Substitutions in a nanobody against a Pseudomonas response regulator

The target was a response regulator from Pseudomonas: MGAGPAVLHVLLVEDDSTLRLLACEAIEALGHRAHACESAEAAEQMLRANAFQVLLSDVGLGGRSGLELARQVRDEYSGMHLVLASGHAVDLTREGLGMARLLPKPYDLAQLSALLGELAK

The starting nanobody was: QVQLQESGGGLVQAGGSLRLSCAASGTISSIVVTGWYRQAPGKERELVAGIAKSGRTGYADSVKSRFTISRDNAKNTVYLQMNSLKPEDTAVYYCAALVLGDGLSFYWGQGTQVTVSS

Backbone model:
């Protein structure tokens, strides 16, 4: 068995700045590290410059969708956990993202905490 | 435990300004984010502005550039300065705090009415 739960480096992608602030601060209060971006394009630049363990992306971004971003991460960063947040049903298997997790919106902080705790094992 | 008390609401004509205050008491060192939510009749409550312990802020697009959130640490009070008010800003405004205890939870104020007449 490894040591206790690892600190996750989470790339958070959310175009609403209030939700981005709240989620980022919640992730850090739970003992992880959060880097936040407002778009798939900014996230791509962050991925090139930094190592992350988790992508937590809203599906409905203002530009390229979170599904497109997740497929890119699937292909280019095979060790990352993929989490997609959506307010409507998404068939992740049909989208080529069967390995990803769906976090239904509106999710609460208990859901976020449980998810991150599970991924940190 | 955290208690939040809002003040500063009222009736104002379109184009006017109001400043809302949210005084915090109790275990305030555990507050991670303080924010202002609003709820108009028949609509869902929405987060319009937040300020983190670090000083980082965030704003909903509908209020960006018109509203400013700030904090006075000496008074343990968070302010929402609302300028260029529009009738669509009419709502009950709630102060809320995200607090880290054994886990994360929200504490809510009782709300203050803001009414913007045309």
């Amino acid at each position: 068995m490894g040591a206790g739960p690892a600190v996750l480096h989470v790339l958070l992608v959310e175009d609403d700045s209030t939700l981005r602030l709240l989620a980022c601060e919640a992730i850090e209060a739970l003992g992880h590290r959060a880097h936040a971006c407002e778009s798939a394009e900014a996230a791509e630049q962050m991925l090139r410059a930094n190592a992350f363990q988790v992508l937590l992306s809203d599906v409905g971004l203002g530009g390229r969708s979170g599904l497109e971003l997740a497929r890119q991460v699937r292909d280019e960063y095979s060790g990352m956990h993929l989490v997609l947040a959506s307010g409507h049903a998404v068939d992740l298997t049909r989208e080529g993202l069967g390995m990803a997790r769906l976090l239904p919106k509106p999710y609460d902080l208990a859901q976020l905490s449980a998810l991150l705790g599970e991924l940190a094992k | 435990q955290v208690q939040l008390q809002e003040s500063g609401g009222g009736l104002v004509q379109a184009g006017g300004s109001l400043r809302l205050s949210c005084a915090a008491s109790g275990t305030i060192s555990s507050i991670v984010v303080t924010g202002w939510y609003r709820q108009a009749p028949g609509k869902e409550r929405e987060l319009v502005a937040g300020i983190a312990k670090s000083g980082r802020t965030g704003y909903a697009d509908s209020v960006k550039s018109r509203f400013t959130i700030s904090r006075d640490n000496a008074k343990n009070t968070v302010y929402l300065q609302m300028n260029s008010l529009k009738p669509e800003d009419t709502a009950v405004y709630y102060c809320a705090a995200l607090v880290l205890g054994d886990g994360l939870s929200f504490y809510w104020g009782q709300g203050t009415q803001v009414t913007v007449s045309s």

All structures and binding outcomes described here were predicted by computer, and none was measured.

The first mutant, F106W in the nanobody's CDR3, was predicted to bind better than the starting design. Both rings lay against target L22, although binder L98 lost its own contact with that leucine once the tryptophan was present. The broader indole probably covered this hydrophobic spot more fully. The mutant became the template, the best design so far, on which further substitutions were made.

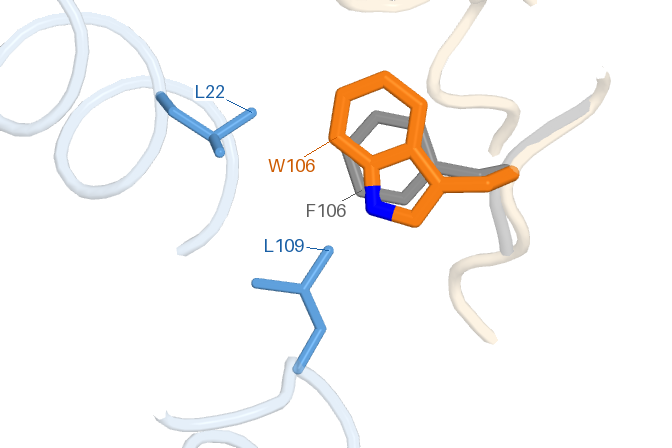
F106W is shown beside target L22 and L109, with the old side chain in gray, the new one in orange and target residues in blue. Dashes in these pictures mark polar contacts in a single prediction; only those that persist from model to model count as bonds in the text.

I51Y+Y59F, both in CDR2, left predicted binding about the same. Residue 51 only grazed target L21, whether isoleucine or tyrosine. Residue 59 kept its backbone hydrogen bond to target S17, which did not need the tyrosine hydroxyl. A new hydrogen bond from binder S54 to target E25 brought no evident net gain, and the template was kept.

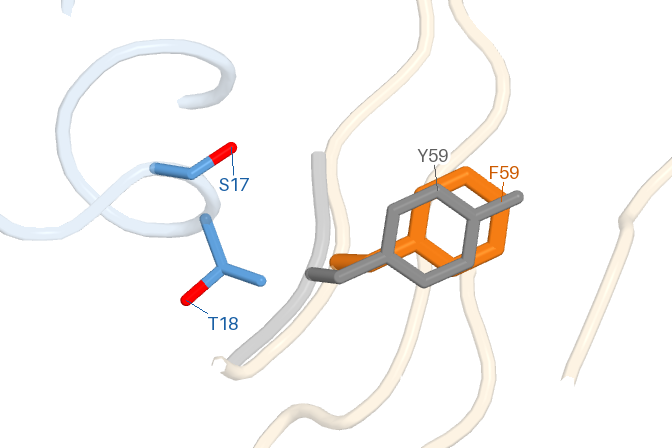
Y59F is shown with target S17 and T18.

R56Y+Y59M+L104G came out far behind in the prediction. In the template, R56 of CDR2 formed salt bridges with target E25 and E28, while L104 of CDR3 rested on target A26, L30 and L109. The mutant could not be placed reliably, so its contacts were unknown. Losing either the positive charge or the hydrophobic side chain could have been costly, but neither effect could be separated from that of Y59M.

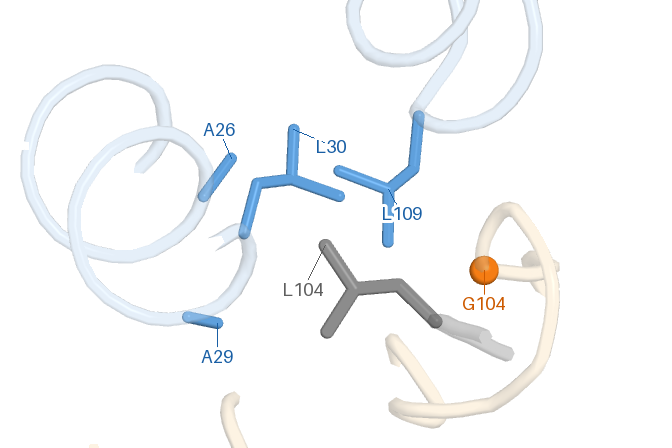
L104G is shown with target A26, A29, L30 and L109.

G58L+Y59Q+L98Y was predicted to destabilize the complex severely. Binder G58 had lain just within reach of target S17, T18 and L21, and binder L98 had leaned on target L109. No dependable arrangement emerged for the mutant. Larger side chains at 58 and 98 may have crowded the interface, though the three substitutions could not be judged individually.

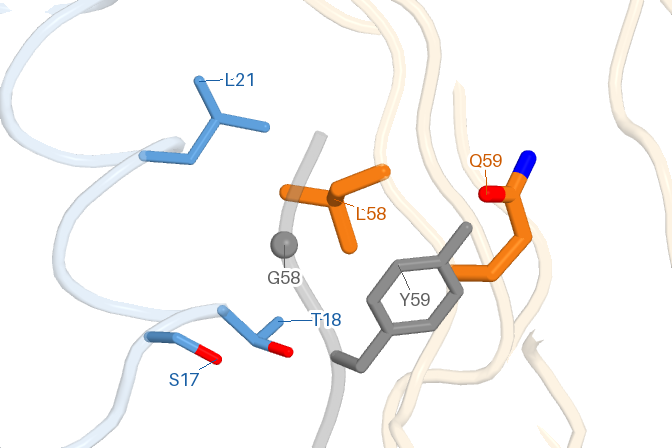
G58L and Y59Q are shown with target S17, T18 and L21.

Y59Q alone was expected to reduce affinity. The glutamine retained the backbone hydrogen bond to target S17 and added one to T18, but binder D61 now sat near target D16, where the negative charges could repel. CDR3 also readjusted: L98 reached target A26, and W106 replaced L104 against target L109. The repulsion or the repacking may have outweighed the extra bond. The loss was smaller than in the preceding mutant, suggesting that G58L, L98Y or both had added to the damage there.

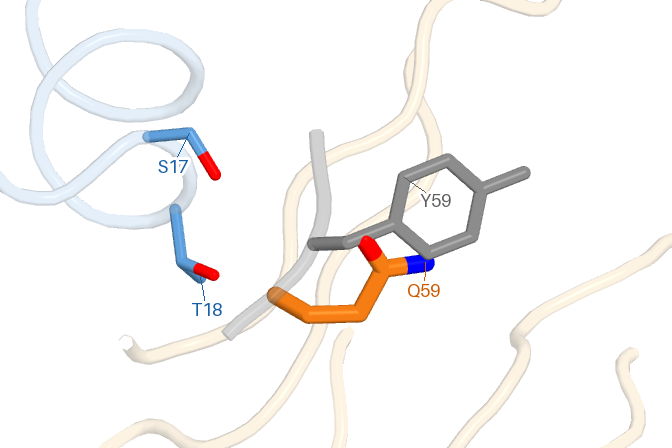
Y59Q is shown beside target S17 and T18.

For I51T+L98P+L100I, predicted binding was much worse. Binder I51 had been marginal to the interface, whereas the two CDR3 leucines, L98 and L100, had touched target L109 and A29, respectively. With no trustworthy model of the mutant complex, the cause remained open. Proline was a reasonable suspect, since it restricts the backbone and removes an amide hydrogen near the base of the loop.

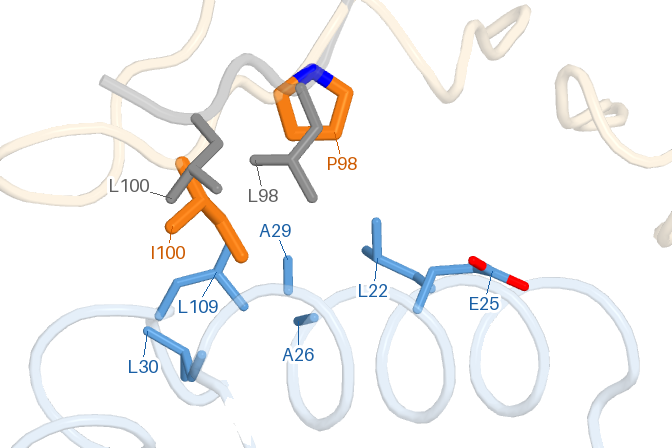
L100I and L98P, laid onto the template's pose, are shown with target L22, E25, A26, A29, L30 and L109.

R56S+L100Y also fell far behind the template in the prediction. Serine at 56 gave up the salt bridges to target E25 and E28 and merely brushed L21, while tyrosine at 100 lost target A29 and found no lasting partner. The nanobody shifted. Its Y59 backbone bond moved from target S17 to T18, its V32 and L98 left target E25 and L109, and its W106 settled against L109 and hydrogen-bonded to that residue's backbone. Both mutants lacking R56 had now fared very poorly, consistent with an electrostatic anchor, although neither isolated it.

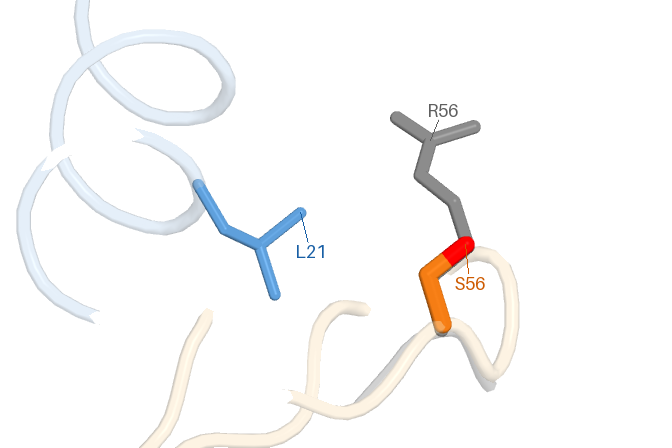
R56S is shown near target L21, with the old binder laid onto the new pose.

I28T+K53R+W106F was predicted to bind worse. Neither residue 28 in CDR1 nor residue 53 in CDR2 held a persistent target contact before or after substitution. The restored phenylalanine touched target L22 and L109, and binder L98 regained target L22 and A26, so the contacts alone did not explain the loss. Taken with the first mutant, the result pointed to a preference for tryptophan at 106.

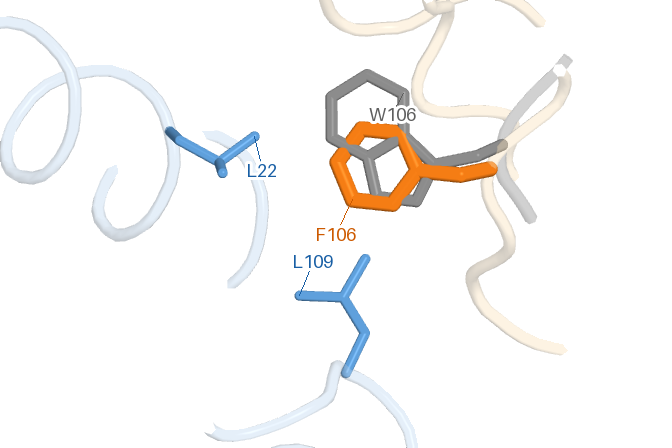
W106F is shown with target L22 and L109.

G50A+L98F was expected to reduce affinity sharply. Alanine at CDR2 position 50 skimmed target L21, as glycine had, and phenylalanine at 98 kept target L109 while adding A26. Nothing in those contacts accounted for so large a drop. An aromatic ring may have fitted poorly at 98, where tyrosine had also accompanied a large loss, but the alanine could not be cleared.

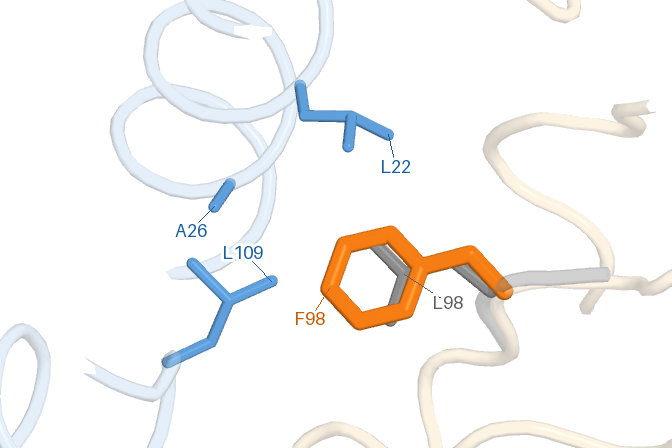
L98F is shown with target L22, A26 and L109.

Y59F on its own made no appreciable difference to the prediction. The backbone hydrogen bond to target S17 persisted, again indicating that the hydroxyl was dispensable. The template retained its tyrosine.

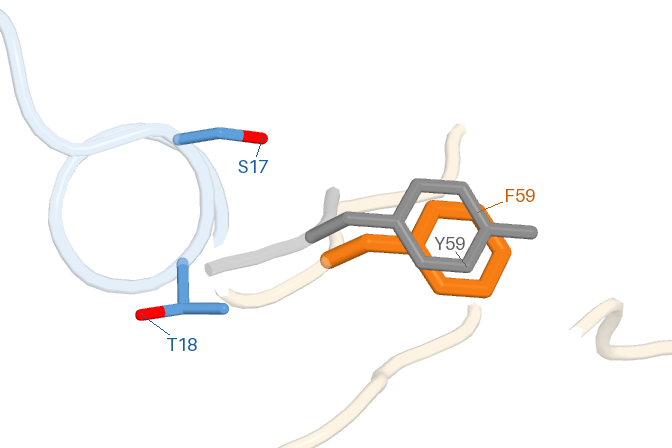
Y59F is shown next to target S17 and T18.

T57V, in CDR2, came out level with the template in the prediction and was not carried forward. Threonine had lightly touched target S17 and L21, and valine kept only the slight contact with L21. Exchanging a hydroxyl for a methyl group apparently mattered little at so peripheral a position.

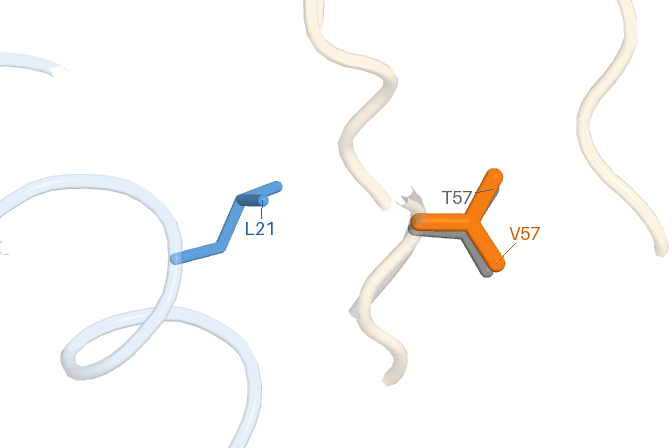
T57V is shown near target L21.

G50T was predicted to destabilize the complex greatly. Where glycine had grazed target L21, threonine grazed both T18 and L21 without seating firmly on either, and binder L98 picked up target A26. This single substitution showed that position 50 was sensitive, though the contacts did not reveal why. A β-branched side chain may have fitted awkwardly, or its hydroxyl may have been buried without a partner.

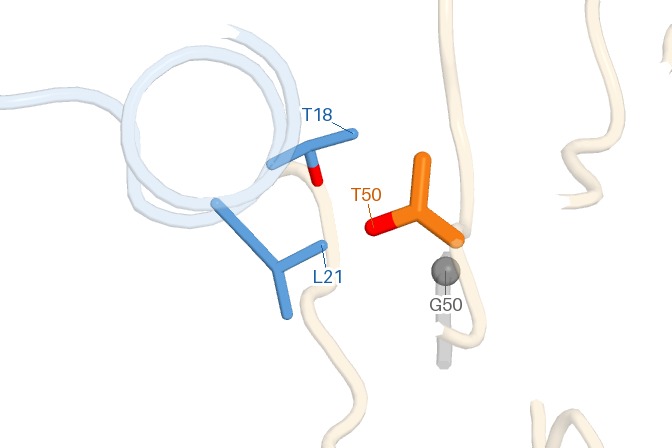
G50T is shown with target T18 and L21.

G50L+G58A came out ahead in the prediction. Two CDR2 glycines that had scarcely reached the target gave way to side chains in close contact: L50 with target T18 and L22, and A58 with target S17, T18 and L21. Binder R56 also came to lie along target L21, and W106 took over the contact with target L109 from binder L104.

The pair seemed to fill space against the target helix with nonpolar atoms. Leucine extends farther than alanine or threonine and branches farther from the backbone, which could explain why it reached target L22 when they had not. Neither substitution was tested alone, so the credit belonged to the pair, and both joined F106W in the template.

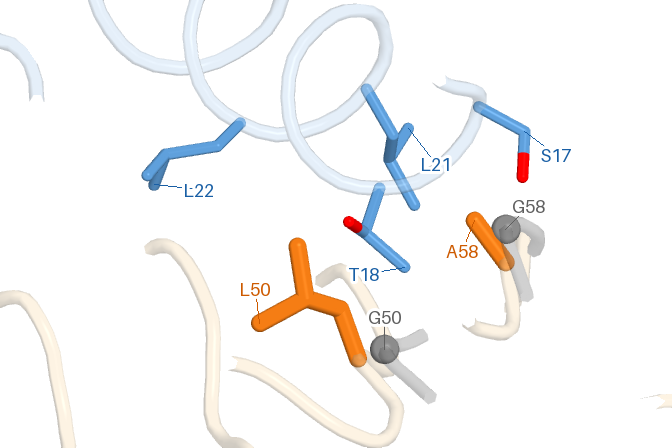
G58A and G50L are shown with target S17, T18, L21 and L22.

L100V left the expected affinity essentially unchanged. Valine met target A29 just as leucine had, while binder L104 recovered target L109 and binder V32 lost target E25. A shorter hydrophobic side chain appeared adequate at 100, but offered no advantage, and the template stood.

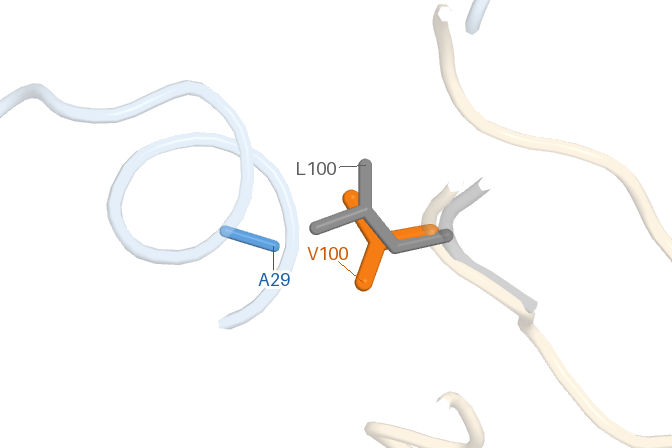
L100V is shown beside target A29.

V33K+L50V+A58L was predicted to bind far worse. V33 of CDR1 had rested against target E25, so a lysine might in principle have formed a salt bridge, but the mutant gave no reliable complex in which to look for one. Valine at 50 shortened the side chain that had reached target T18 and L22, and leucine at 58 added bulk where alanine already met the helix. Both mutants with L58 had lacked a dependable pose, hinting at limited room there.

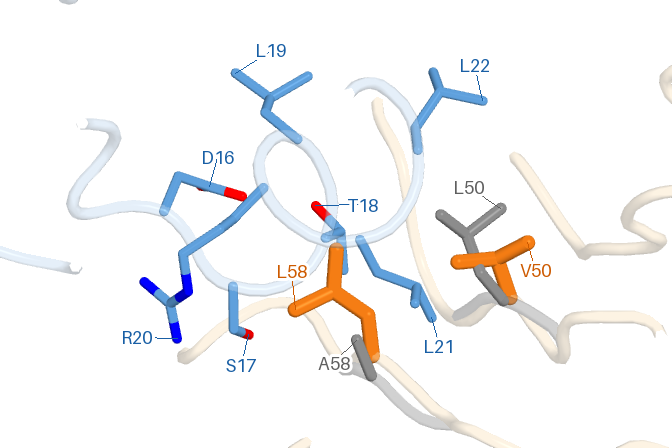
A58L and L50V, laid onto the template's pose, are shown with the target stretch from D16 to L22.

With V33I+L98R, the prediction was a severely destabilized complex. The template's V33 and L98 had contacted target E25 and L109, respectively, and the positions of their replacements could not be established. Isoleucine was a modest change, whereas arginine brought a long, charged side chain to a hydrophobic contact. That made L98R the likelier cause, on chemical grounds only.

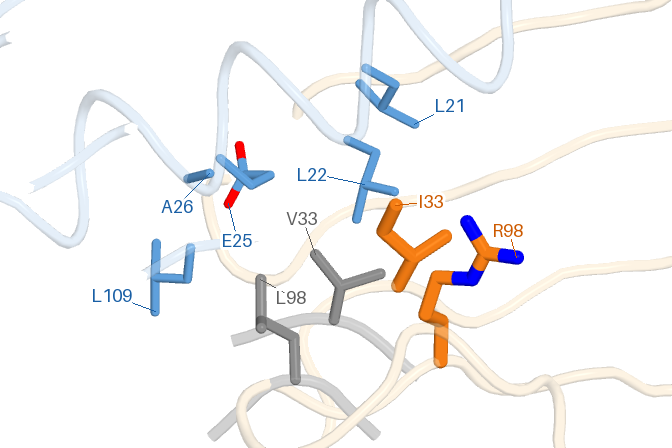
V33I and L98R are shown with target L21, L22, E25, A26 and L109.

V33L+Y59T+L100M was expected to enhance affinity. Leucine at 33 kept the contact with target E25 and extended to L22, joining binder L50 and W106 around that residue. Threonine at 59 preserved the backbone bond to target S17, so an aromatic ring was not required for it. Methionine at 100 made only a glancing contact with target A29, looser than leucine's, and binder L104 returned to target L109. Fuller burial of target L22 was a plausible source of the gain, although V33L was not isolated. All three substitutions entered the template.

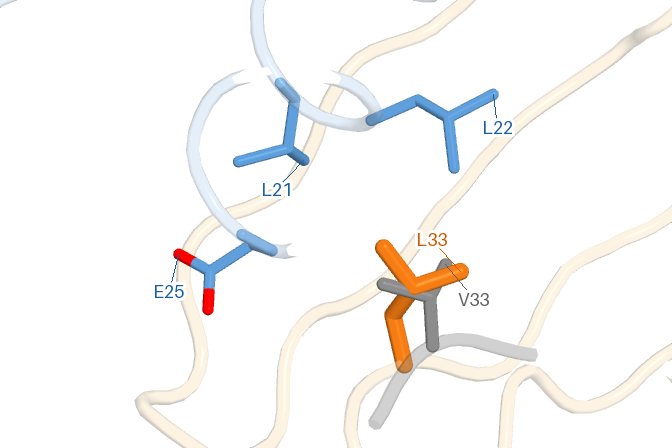
V33L is shown with target L21, L22 and E25.

L50I+A52P came out behind in the prediction. Isoleucine at 50 held on to target L22 but exchanged T18 for L21, and proline at 52 added target L21 to alanine's contact with E25. Although binder M100 gained target L30, the rest of CDR2 loosened: R56 left target L21, while A58 lost its contact with target S17 and T59 its hydrogen bond. The β-branched isoleucine, the rigid proline or both may have displaced this stretch from the helix. Neither was kept.

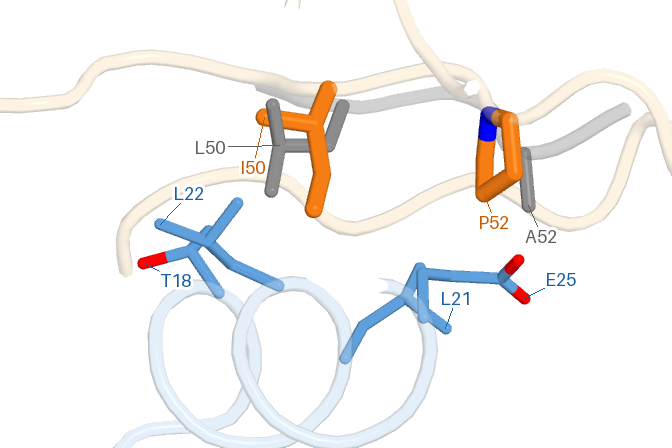
L50I and A52P are shown with target T18, L21, L22 and E25.

The best design overall was V33L+G50L+G58A+Y59T+L100M+F106W. It was predicted to bind far better than the starting nanobody, and its interface was modelled with confidence.

Its sequence was: QVQLQESGGGLVQAGGSLRLSCAASGTISSIVLTGWYRQAPGKERELVALIAKSGRTATADSVKSRFTISRDNAKNTVYLQMNSLKPEDTAVYYCAALVMGDGLSWYWGQGTQVTVSS

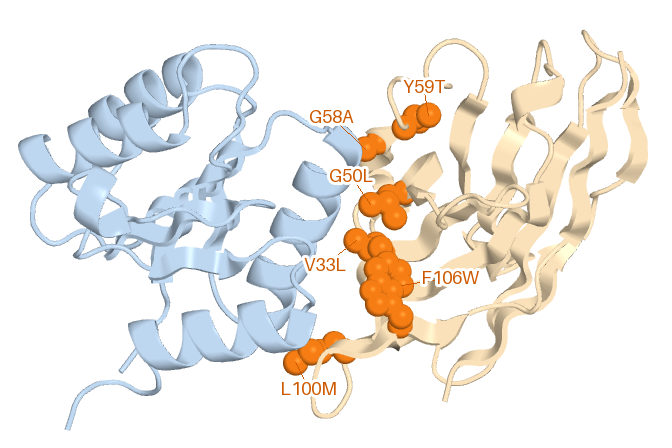
The whole final complex is shown with the target in pale blue, the binder in pale orange and the side chains that differ from the start as orange spheres.

Against this target, the predictions favored closely fitted hydrophobic side chains on a helical surface, with a positive charge facing target E25. Binder L33, L50 and W106 surrounded target L22, while framework L47 and the small A58 met target T18. In CDR3, L98 contacted target L109, and L104 covered the patch of target A26, L30 and L109. Binder R56 supplied the salt bridge to E25, with V32, L33 and A52 alongside that glutamate. Position 59 bonded to target S17 through the backbone and accommodated tyrosine, phenylalanine or, in combination, threonine. Positions 51, 57 and 100 also allowed some variation.

The predictions disfavored threonine at binder position 50 and glutamine at 59, each tested alone. Evidence from combined substitutions, which was less certain, argued against other β-branched residues at 50, bulk at 58, aromatic or charged residues at 98, proline at 52 or 98, and removal of R56 or L104. New contacts alone did not ensure a predicted gain; the mutants that advanced all placed a larger nonpolar side chain on target L22 while keeping the salt bridge to E25 and the backbone bond to S17.